# Recognizing a charged and aromatic surface on a LURP-one-related protein

The site on this LURP-one-related family protein from Erysipelotrichaceae posed a problem of mixed chemistry. Basic side chains, an exposed hydrophobic patch and a polar strand edge lay close together, and a 71-residue minibinder had to accommodate them all. The structures and binding outcomes described here were predicted computationally, not measured.

Target sequence: MRDDESEHSLKHFRQKGRIMAKIYLAQKFFTFKDGFNVFDEKGQVIYSVKTPLIALTTELSVDNAQGKKVAAIKKSMDPLFPGYNLFVNGQKIGRMYMDHTLLGSHLHITRLDWNIEGNLLGWSYKVKKGFGVVGRISVQPWHMSDHYAIEFDNEKDELPLLLVTLAAFLNNQEAEAKKNESKKS

Starting binder: MTLEELKKSYEFLEFLLGGLEANFEYFAETGKLINIPEDGDDADELKDLIEMYKHWKKNRDEAYKAIKEME

Modelled complex:
């Protein structure tokens, strides 16, 4: 049910003068065997992410607060064309893959035309479309532990940004595992 | 980037593009993509592979130009 009296005026007046919204992941969410929760700024659970084991994950799913599956990530098993397929409500919204440019390699998402720029391992990066910033990922302290924050201006990008963030993490975990195997051999 | 790094980048992109080209040829002959599950949607997957191809081809061409300018 949308509020149309002022069309978009009330939506620009939120969060104590900010136009951004945030969602949060507990740090070390990757150690939770049964899955983990995603929180809003009020601390309410807005999504629940289910994965059998994060280190061996070929698929993960996201439920909303009502327990309905609303998104998924499915890893491509093609060794030549690796990547992660991102689904919202059963529809693929894009594929995350490594784009190899003269300035280095970075993650790109097809269909959305999003690029990840910044320090992925340090959890300090942006998701961009062209020169525009779609979202920002950073570490923020909360209580006795740090949390990962995903910041965005447009509500439609909330779930896609969550998927991109999780897929980028899975991509990093796979890359580090392969690197460690090379060092042992 | 050094000339040797550019050449390695070019060679890697050539490898990726060659793999996609082989997959596209297989699709043209069979209607199926290589390494896609039997119950997968090959036409939908093809959309993403074509986008990846365009990006890697642009990057390969840029690497080639940079190599020529340094030689």
């Amino acid at each position: 049910m949308r509020d149309d009296e002022s069309e978009h005026s009330l939506k620009h007046f939120r969060q104590k003068g900010r136009i951004m919204a945030k969602i949060y992941l507990a740090q070390k969410f990757f150690t939770f065997k049964d899955g983990f929760n995603v929180f809003d700024e009020k601390g309410q659970v807005i999504y629940s992410v289910k994965t059998p084991l994060i280190a061996l994950t070929t698929e993960l799913s996201v439920d909303n607060a009502q327990g309905k599956k609303v998104a998924a990530i499915k890893k491509s098993m093609d060794p030549l064309f690796p990547g992660y397929n991102l689904f919202v409500n059963g529809q693929k919204i894009g594929r995350m893959y490594m784009d190899h440019t003269l300035l280095g390699s970075h993650l790109h998402i097809t269909r959305l035309d999003w690029n990840i720029e910044g320090n992925l391992l340090g959890w300090s990066y942006k998701v961009k479309k062209g020169f525009g910033v779609v979202g920002r990922i950073s570490v923020q302290p909360w209580h006795m532990s740090d949390h990962y924050a995903i910041e965005f201006d447009n509500e439609k990008d909330e779930l896609p940004l969550l998927l991109v963030t999780l897929a980028a993490f899975l991509n990093n975990q796979e890359a580090e595992a392969k690197k460690n195997e090379s060092k042992k051999s | 980037m050094t000339l040797e790094e550019l050449k390695k980048s070019y060679e890697f992109l050539e490898f990726l593009l060659g793999g996609l080209e082989a997959n596209f040829e297989y699709f043209a002959e069979t209607g199926k993509l290589i390494n896609i599950p039997e119950d997968g949607d090959d036409a939908d997957e093809l959309k993403d592979l074509i986008e990846m191809y365009k990006h890697w081809k642009k990057n390969r061409d840029e690497a080639y130009k940079a190599i020529k300018e340094m030689e």

The binder's second helix ran across the site. Its Asp44, Glu45 and Asp48 faced the target's Lys92, Arg95 and Arg111, while its Trp56 lay against the target's Phe81, Tyr97 and His100. Each variant was compared with the parent sequence, the best design up to that point. All mutations were in the binder.

## N35F

For this binder, N35F was predicted to be binding-neutral. Loop residue Asn35 rested against the target's Asp78, and phenylalanine did the same without finding another partner. Asn35 was retained.

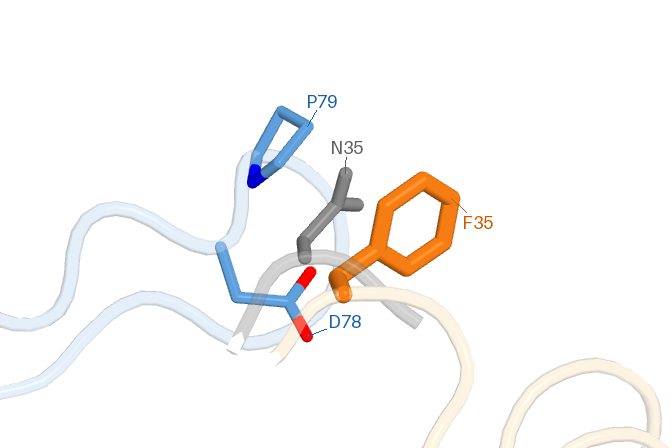
N35F beside target Asp78 and Pro79, with the old side chain gray, the new one orange and target residues blue. Dashes in these pictures mark polar contacts in a single prediction; the text follows the consensus of the predictions, so the two can differ.

## L13A

The L13A variant was predicted to bind far less tightly than the parent sequence and was discarded. Leu13, in the first helix, had only grazed the target's His100, yet with alanine no reliable complex emerged. So faint a contact did not explain the loss; leucine may have supported the binder's own fold.

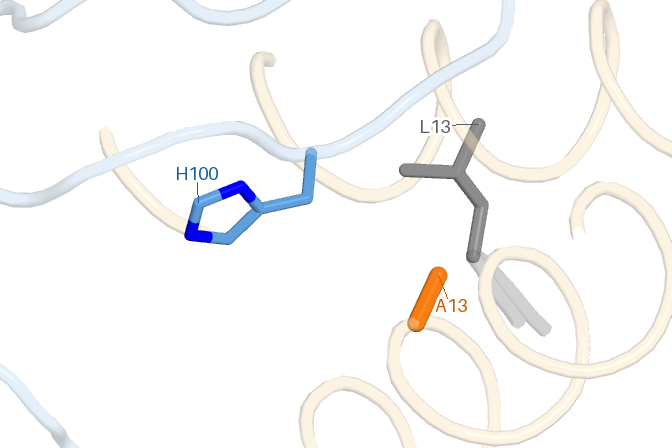
L13A near target His100.

## L20K/E51D

With L20K/E51D, predicted binding deteriorated sharply, leaving no dependable binding geometry. In the parent sequence, Leu20 of the first helix contacted the target's Phe81, while Glu51 of the second touched Thr110 and hydrogen-bonded to the Arg111 backbone. A charge beside the aromatic ring or a shortened acid could each have been responsible. Neither was kept.

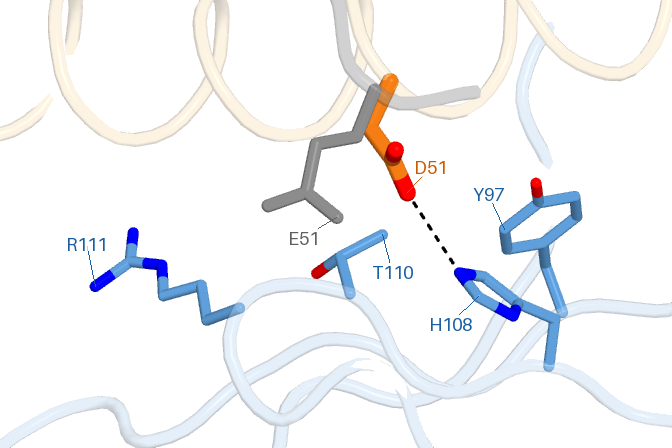
E51D with target Tyr97, His108, Thr110 and Arg111.

## L13N/D44Y

The prediction was that L13N/D44Y greatly weakened binding. Asn13 gained a hydrogen bond to the target's His100 backbone, but Tyr44 exchanged aspartate's salt bridges to Lys92 and Arg111 for contact with Phe81 and a hydrogen bond to Arg95. The binder shifted, and its Glu45 also lost its salt bridges. Either mutation could have dislodged it, and both were dropped.

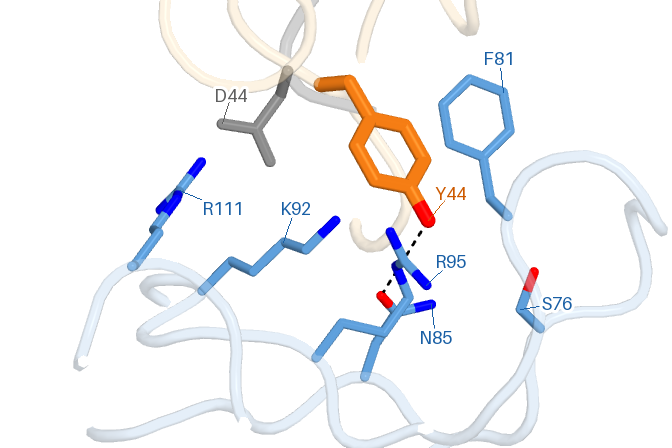
D44Y among target Phe81, Lys92, Arg95 and Arg111.

## F12Y/A63R

Carrying F12Y/A63R, the modelled complex appeared as stable as that of the parent sequence. Replacing Ala63 at the far end of the second helix, arginine reached the backbone of the target's His100 and Thr101 with hydrogen bonds. Tyr12, however, drew away from His100, which Phe12 had contacted. Gains and losses may have cancelled, and the parent sequence stood.

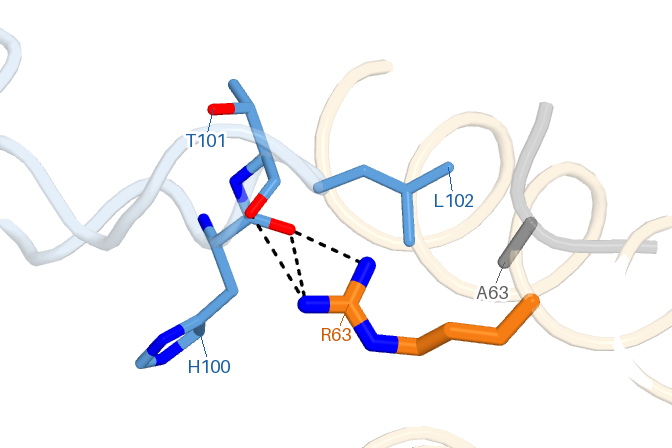
A63R beside target His100, Thr101 and Leu102.

## E45R/E62D

E45R/E62D was computed to be binding-neutral and was not adopted. Arg45 gave up glutamate's salt bridges to the target's Lys92 and Arg95 and paired with Asp78, although it sat near the like charge of Arg95. Asp62 preserved glutamate's contact with the target's Leu102.

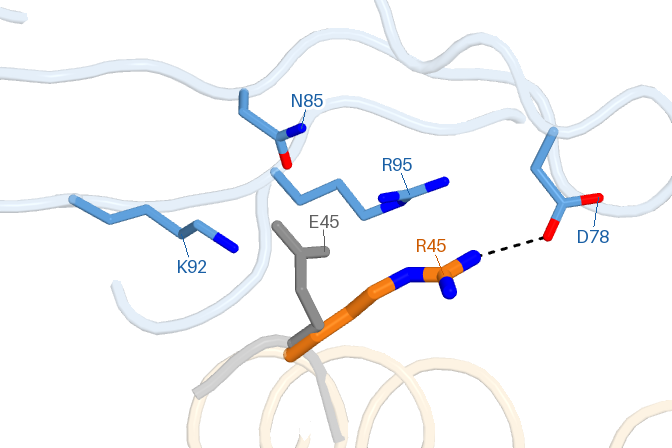
E45R among target Asp78, Asn85, Lys92 and Arg95.

## E45R

Alone, E45R gave a variant expected to bind about as tightly as the parent sequence. Arg45 merely brushed the target's Lys92, while the binder's Glu38 took over a salt bridge to Arg95. With other acids nearby, the charge at position 45 seemed dispensable. Glu45 remained.

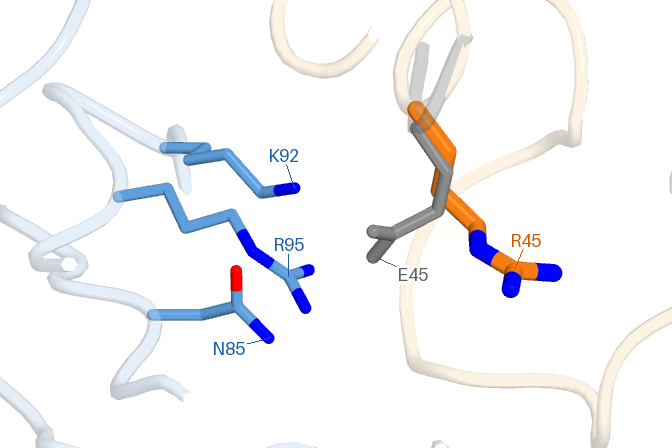
E45R near target Asn85, Lys92 and Arg95.

## F12T/L20W

With F12T/L20W, predicted binding deteriorated, and the pair was set aside. Thr12 still met the target's His100 and Trp20 still met Phe81, although the binder's Trp56 lost touch with His100. These contacts offered little explanation; the altered side-chain volumes may have disturbed the seating of the first helix.

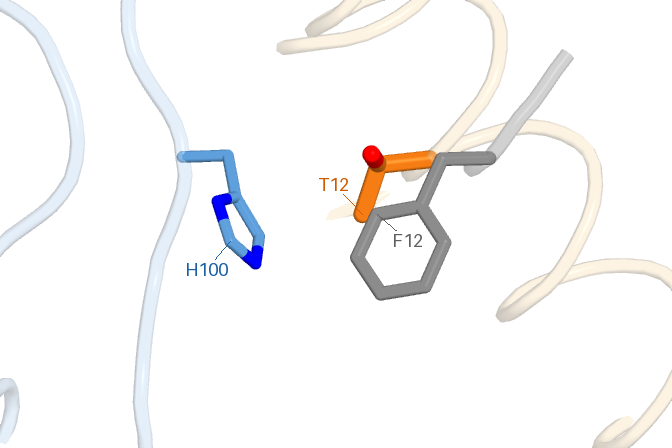
F12T against target His100.

## W56F

The model indicated that W56F strengthened binding. Phenylalanine kept tryptophan's contacts with the target's Phe81 and Tyr97 but surrendered His100 and a hydrogen bond to the Met98 backbone. Meanwhile, the binder's Leu16 and Met52 both reached Phe81. The smaller ring plausibly let these hydrophobic neighbors close around the target's aromatic side chain, outweighing the lost bond. W56F became the parent sequence.

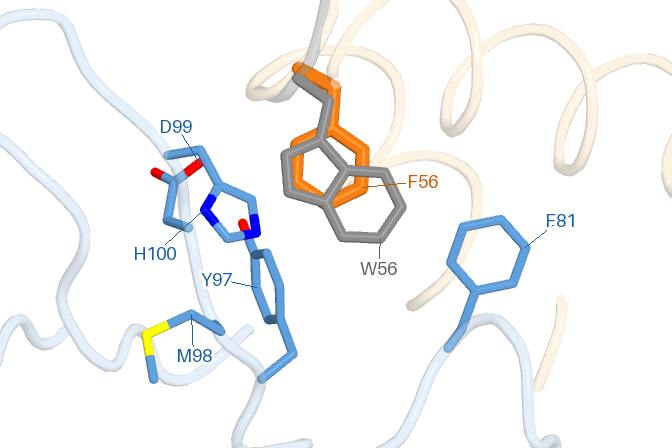
W56F with target Phe81, Tyr97, Met98 and His100.

## E45V

Carrying E45V, the predicted complex appeared as stable as that of the new parent sequence. Valine lost the salt bridges to the target's Lys92 and Arg95, and the binder's Phe56 slipped from Phe81, but its Asp39 paired with the target's Lys74. Position 45 again seemed tolerant, and valine was not taken forward.

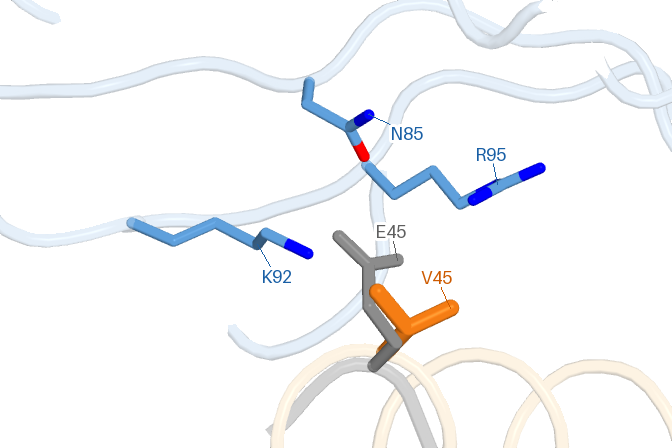
E45V near target Asn85, Lys92 and Arg95.

## E45D/L49Y

For this binder, E45D/L49Y was predicted to help binding. The shorter Asp45 kept the salt bridge to the target's Lys92 but released Arg95. One helical turn away, Leu49 had scarcely reached Arg95, whereas Tyr49 lay against Phe81 and hydrogen-bonded to Asp78. A ring tipped with a hydroxyl suited this meeting of hydrophobic and acidic surfaces, although neither mutation was tested alone. Both joined W56F in the parent sequence.

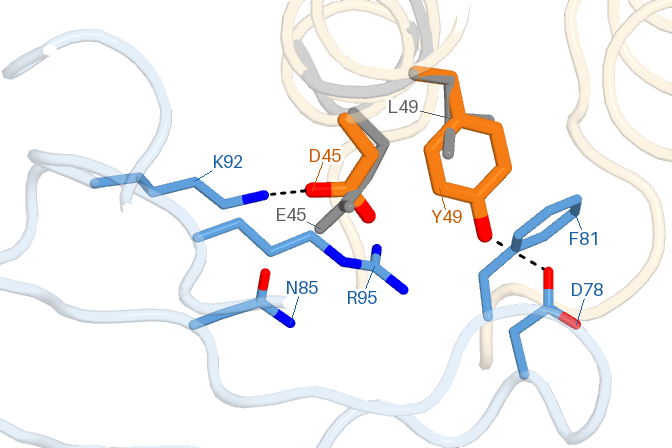
E45D/L49Y with target Asp78, Phe81, Lys92 and Arg95.

## L13Y/E62R

The L13Y/E62R variant was predicted to bind less tightly than the parent sequence and was rejected. Tyr13 extended beyond leucine's reach to the target's Leu102 and hydrogen-bonded to the His100 backbone, while Arg62 loosened glutamate's contact with Leu102. The binder's Asn59 lost its hydrogen bonds to Asp99 and the His100 backbone, turning to the Leu102 backbone instead. That rearrangement may have been the cost, whichever mutation caused it.

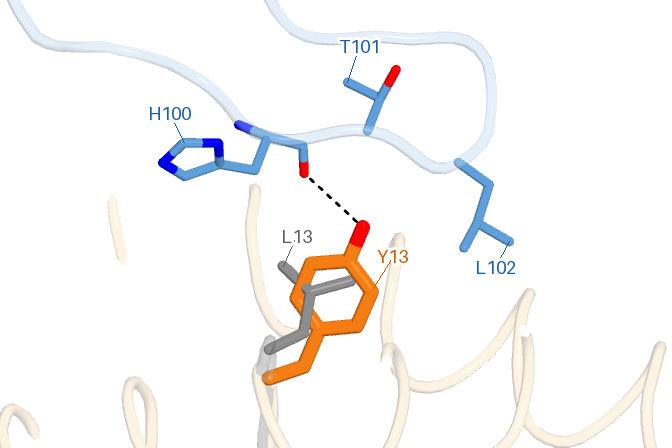
L13Y beside target His100, Thr101 and Leu102.

## P37K

With P37K, computed binding held steady. Lysine made fuller contact with the target's Met77 than the loop proline had, and the binder's Asn35 gained a hydrogen bond to Asp78. These peripheral additions apparently counted for little, so Pro37 stayed.

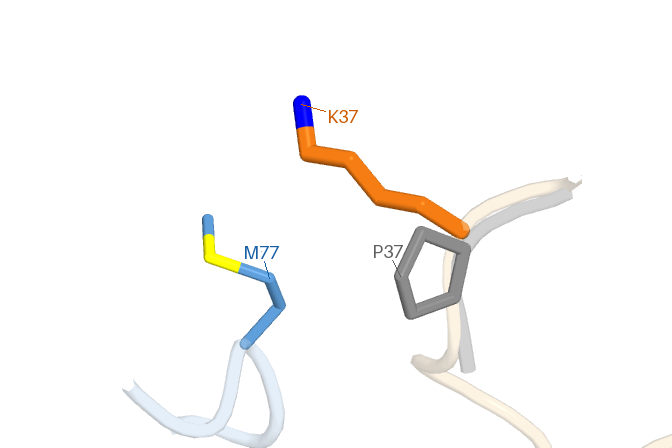
P37K next to target Met77.

## F12N

The prediction was that F12N left binding unchanged. Asparagine largely withdrew from the target's His100, and the binder's Leu13 moved into contact. An aromatic ring thus seemed unnecessary here, hinting that Trp20 had been the liability in F12T/L20W. The parent sequence kept Phe12.

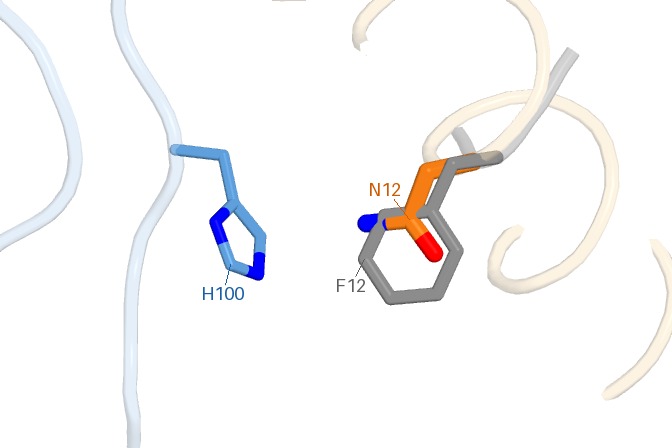
F12N near target His100.

## D45Y

Carrying D45Y, the modelled complex appeared as stable as that of the parent sequence. Tyrosine replaced the salt bridge with packing against the target's Lys92 and Asn85, and the binder's Tyr49 gained a hydrogen bond to Arg95. Asp45 was retained, though its dispensability suggested that Tyr49 had supplied the earlier gain.

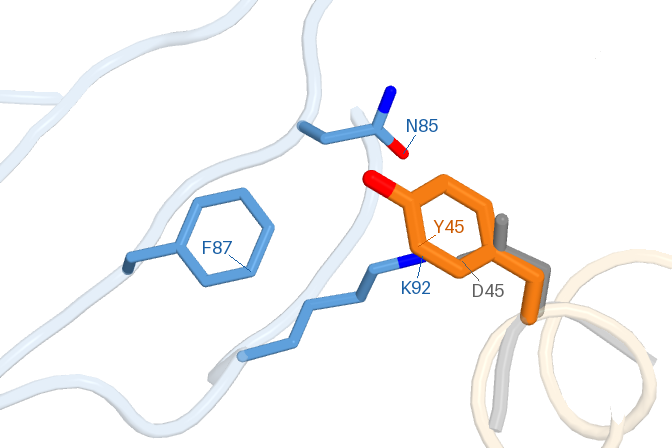
D45Y with target Asn85, Phe87 and Lys92.

## N23K/N35Y

N23K/N35Y was predicted to be binding-neutral and was not kept. Asn23, in the first helix, had only skimmed the target's Phe81; lysine lay along that ring and formed a salt bridge with Asp78. Tyr35 added Met77 to asparagine's contacts with Asp78 and Pro79. The cost of removing water from these exposed groups may have offset the gains.

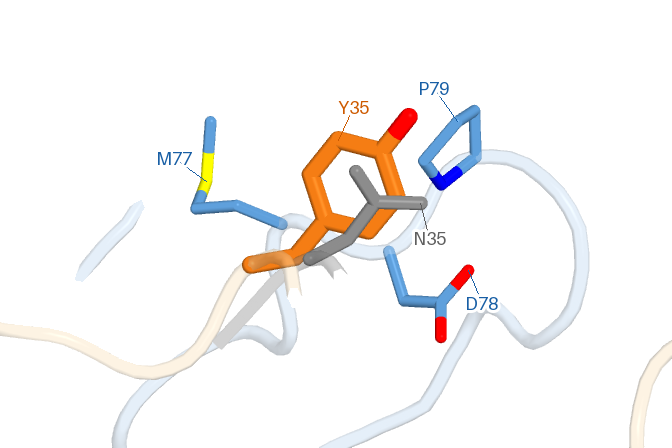
N35Y beside target Met77, Asp78 and Pro79.

## The resulting binder

The best design carried E45D/L49Y/W56F. It was predicted to bind far better than the starting binder, with a confidently modelled interface.

Final binder: MTLEELKKSYEFLEFLLGGLEANFEYFAETGKLINIPEDGDDADDLKDYIEMYKHFKKNRDEAYKAIKEME

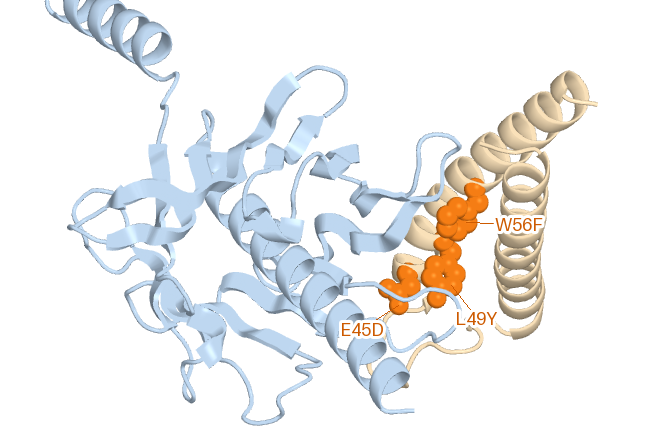
The whole final complex, with the target pale blue, the binder pale orange and the side chains that differ from the start as orange spheres.

## What the target asked of a binder

The predictions favored a close hydrophobic enclosure of the target's Phe81, built from the binder's Leu16, Leu20, Tyr49, Met52 and Phe56. Phenylalanine was preferred to tryptophan at position 56, and tyrosine at 49 could also hydrogen-bond to the target's Asp78.

Polar contacts flanked this core in the favored models. The binder's Asp44 and Asp48 paired with the target's Arg111, Asp48 also engaged Lys92, and Glu51 reached the Arg111 backbone. Farther along the helix, His55 and Asn59 hydrogen-bonded to the target's Asp99. Positions 48, 55 and 59 were never varied, so their importance rested on contacts alone.

The predictions argued against shrinking the binder's Leu13 to alanine. They also suggested caution in replacing Leu20, Asp44 or Glu51, though these were changed only alongside other mutations. Positions 12, 35, 37 and 45 tolerated substitution, but adding contacts there brought no predicted advantage.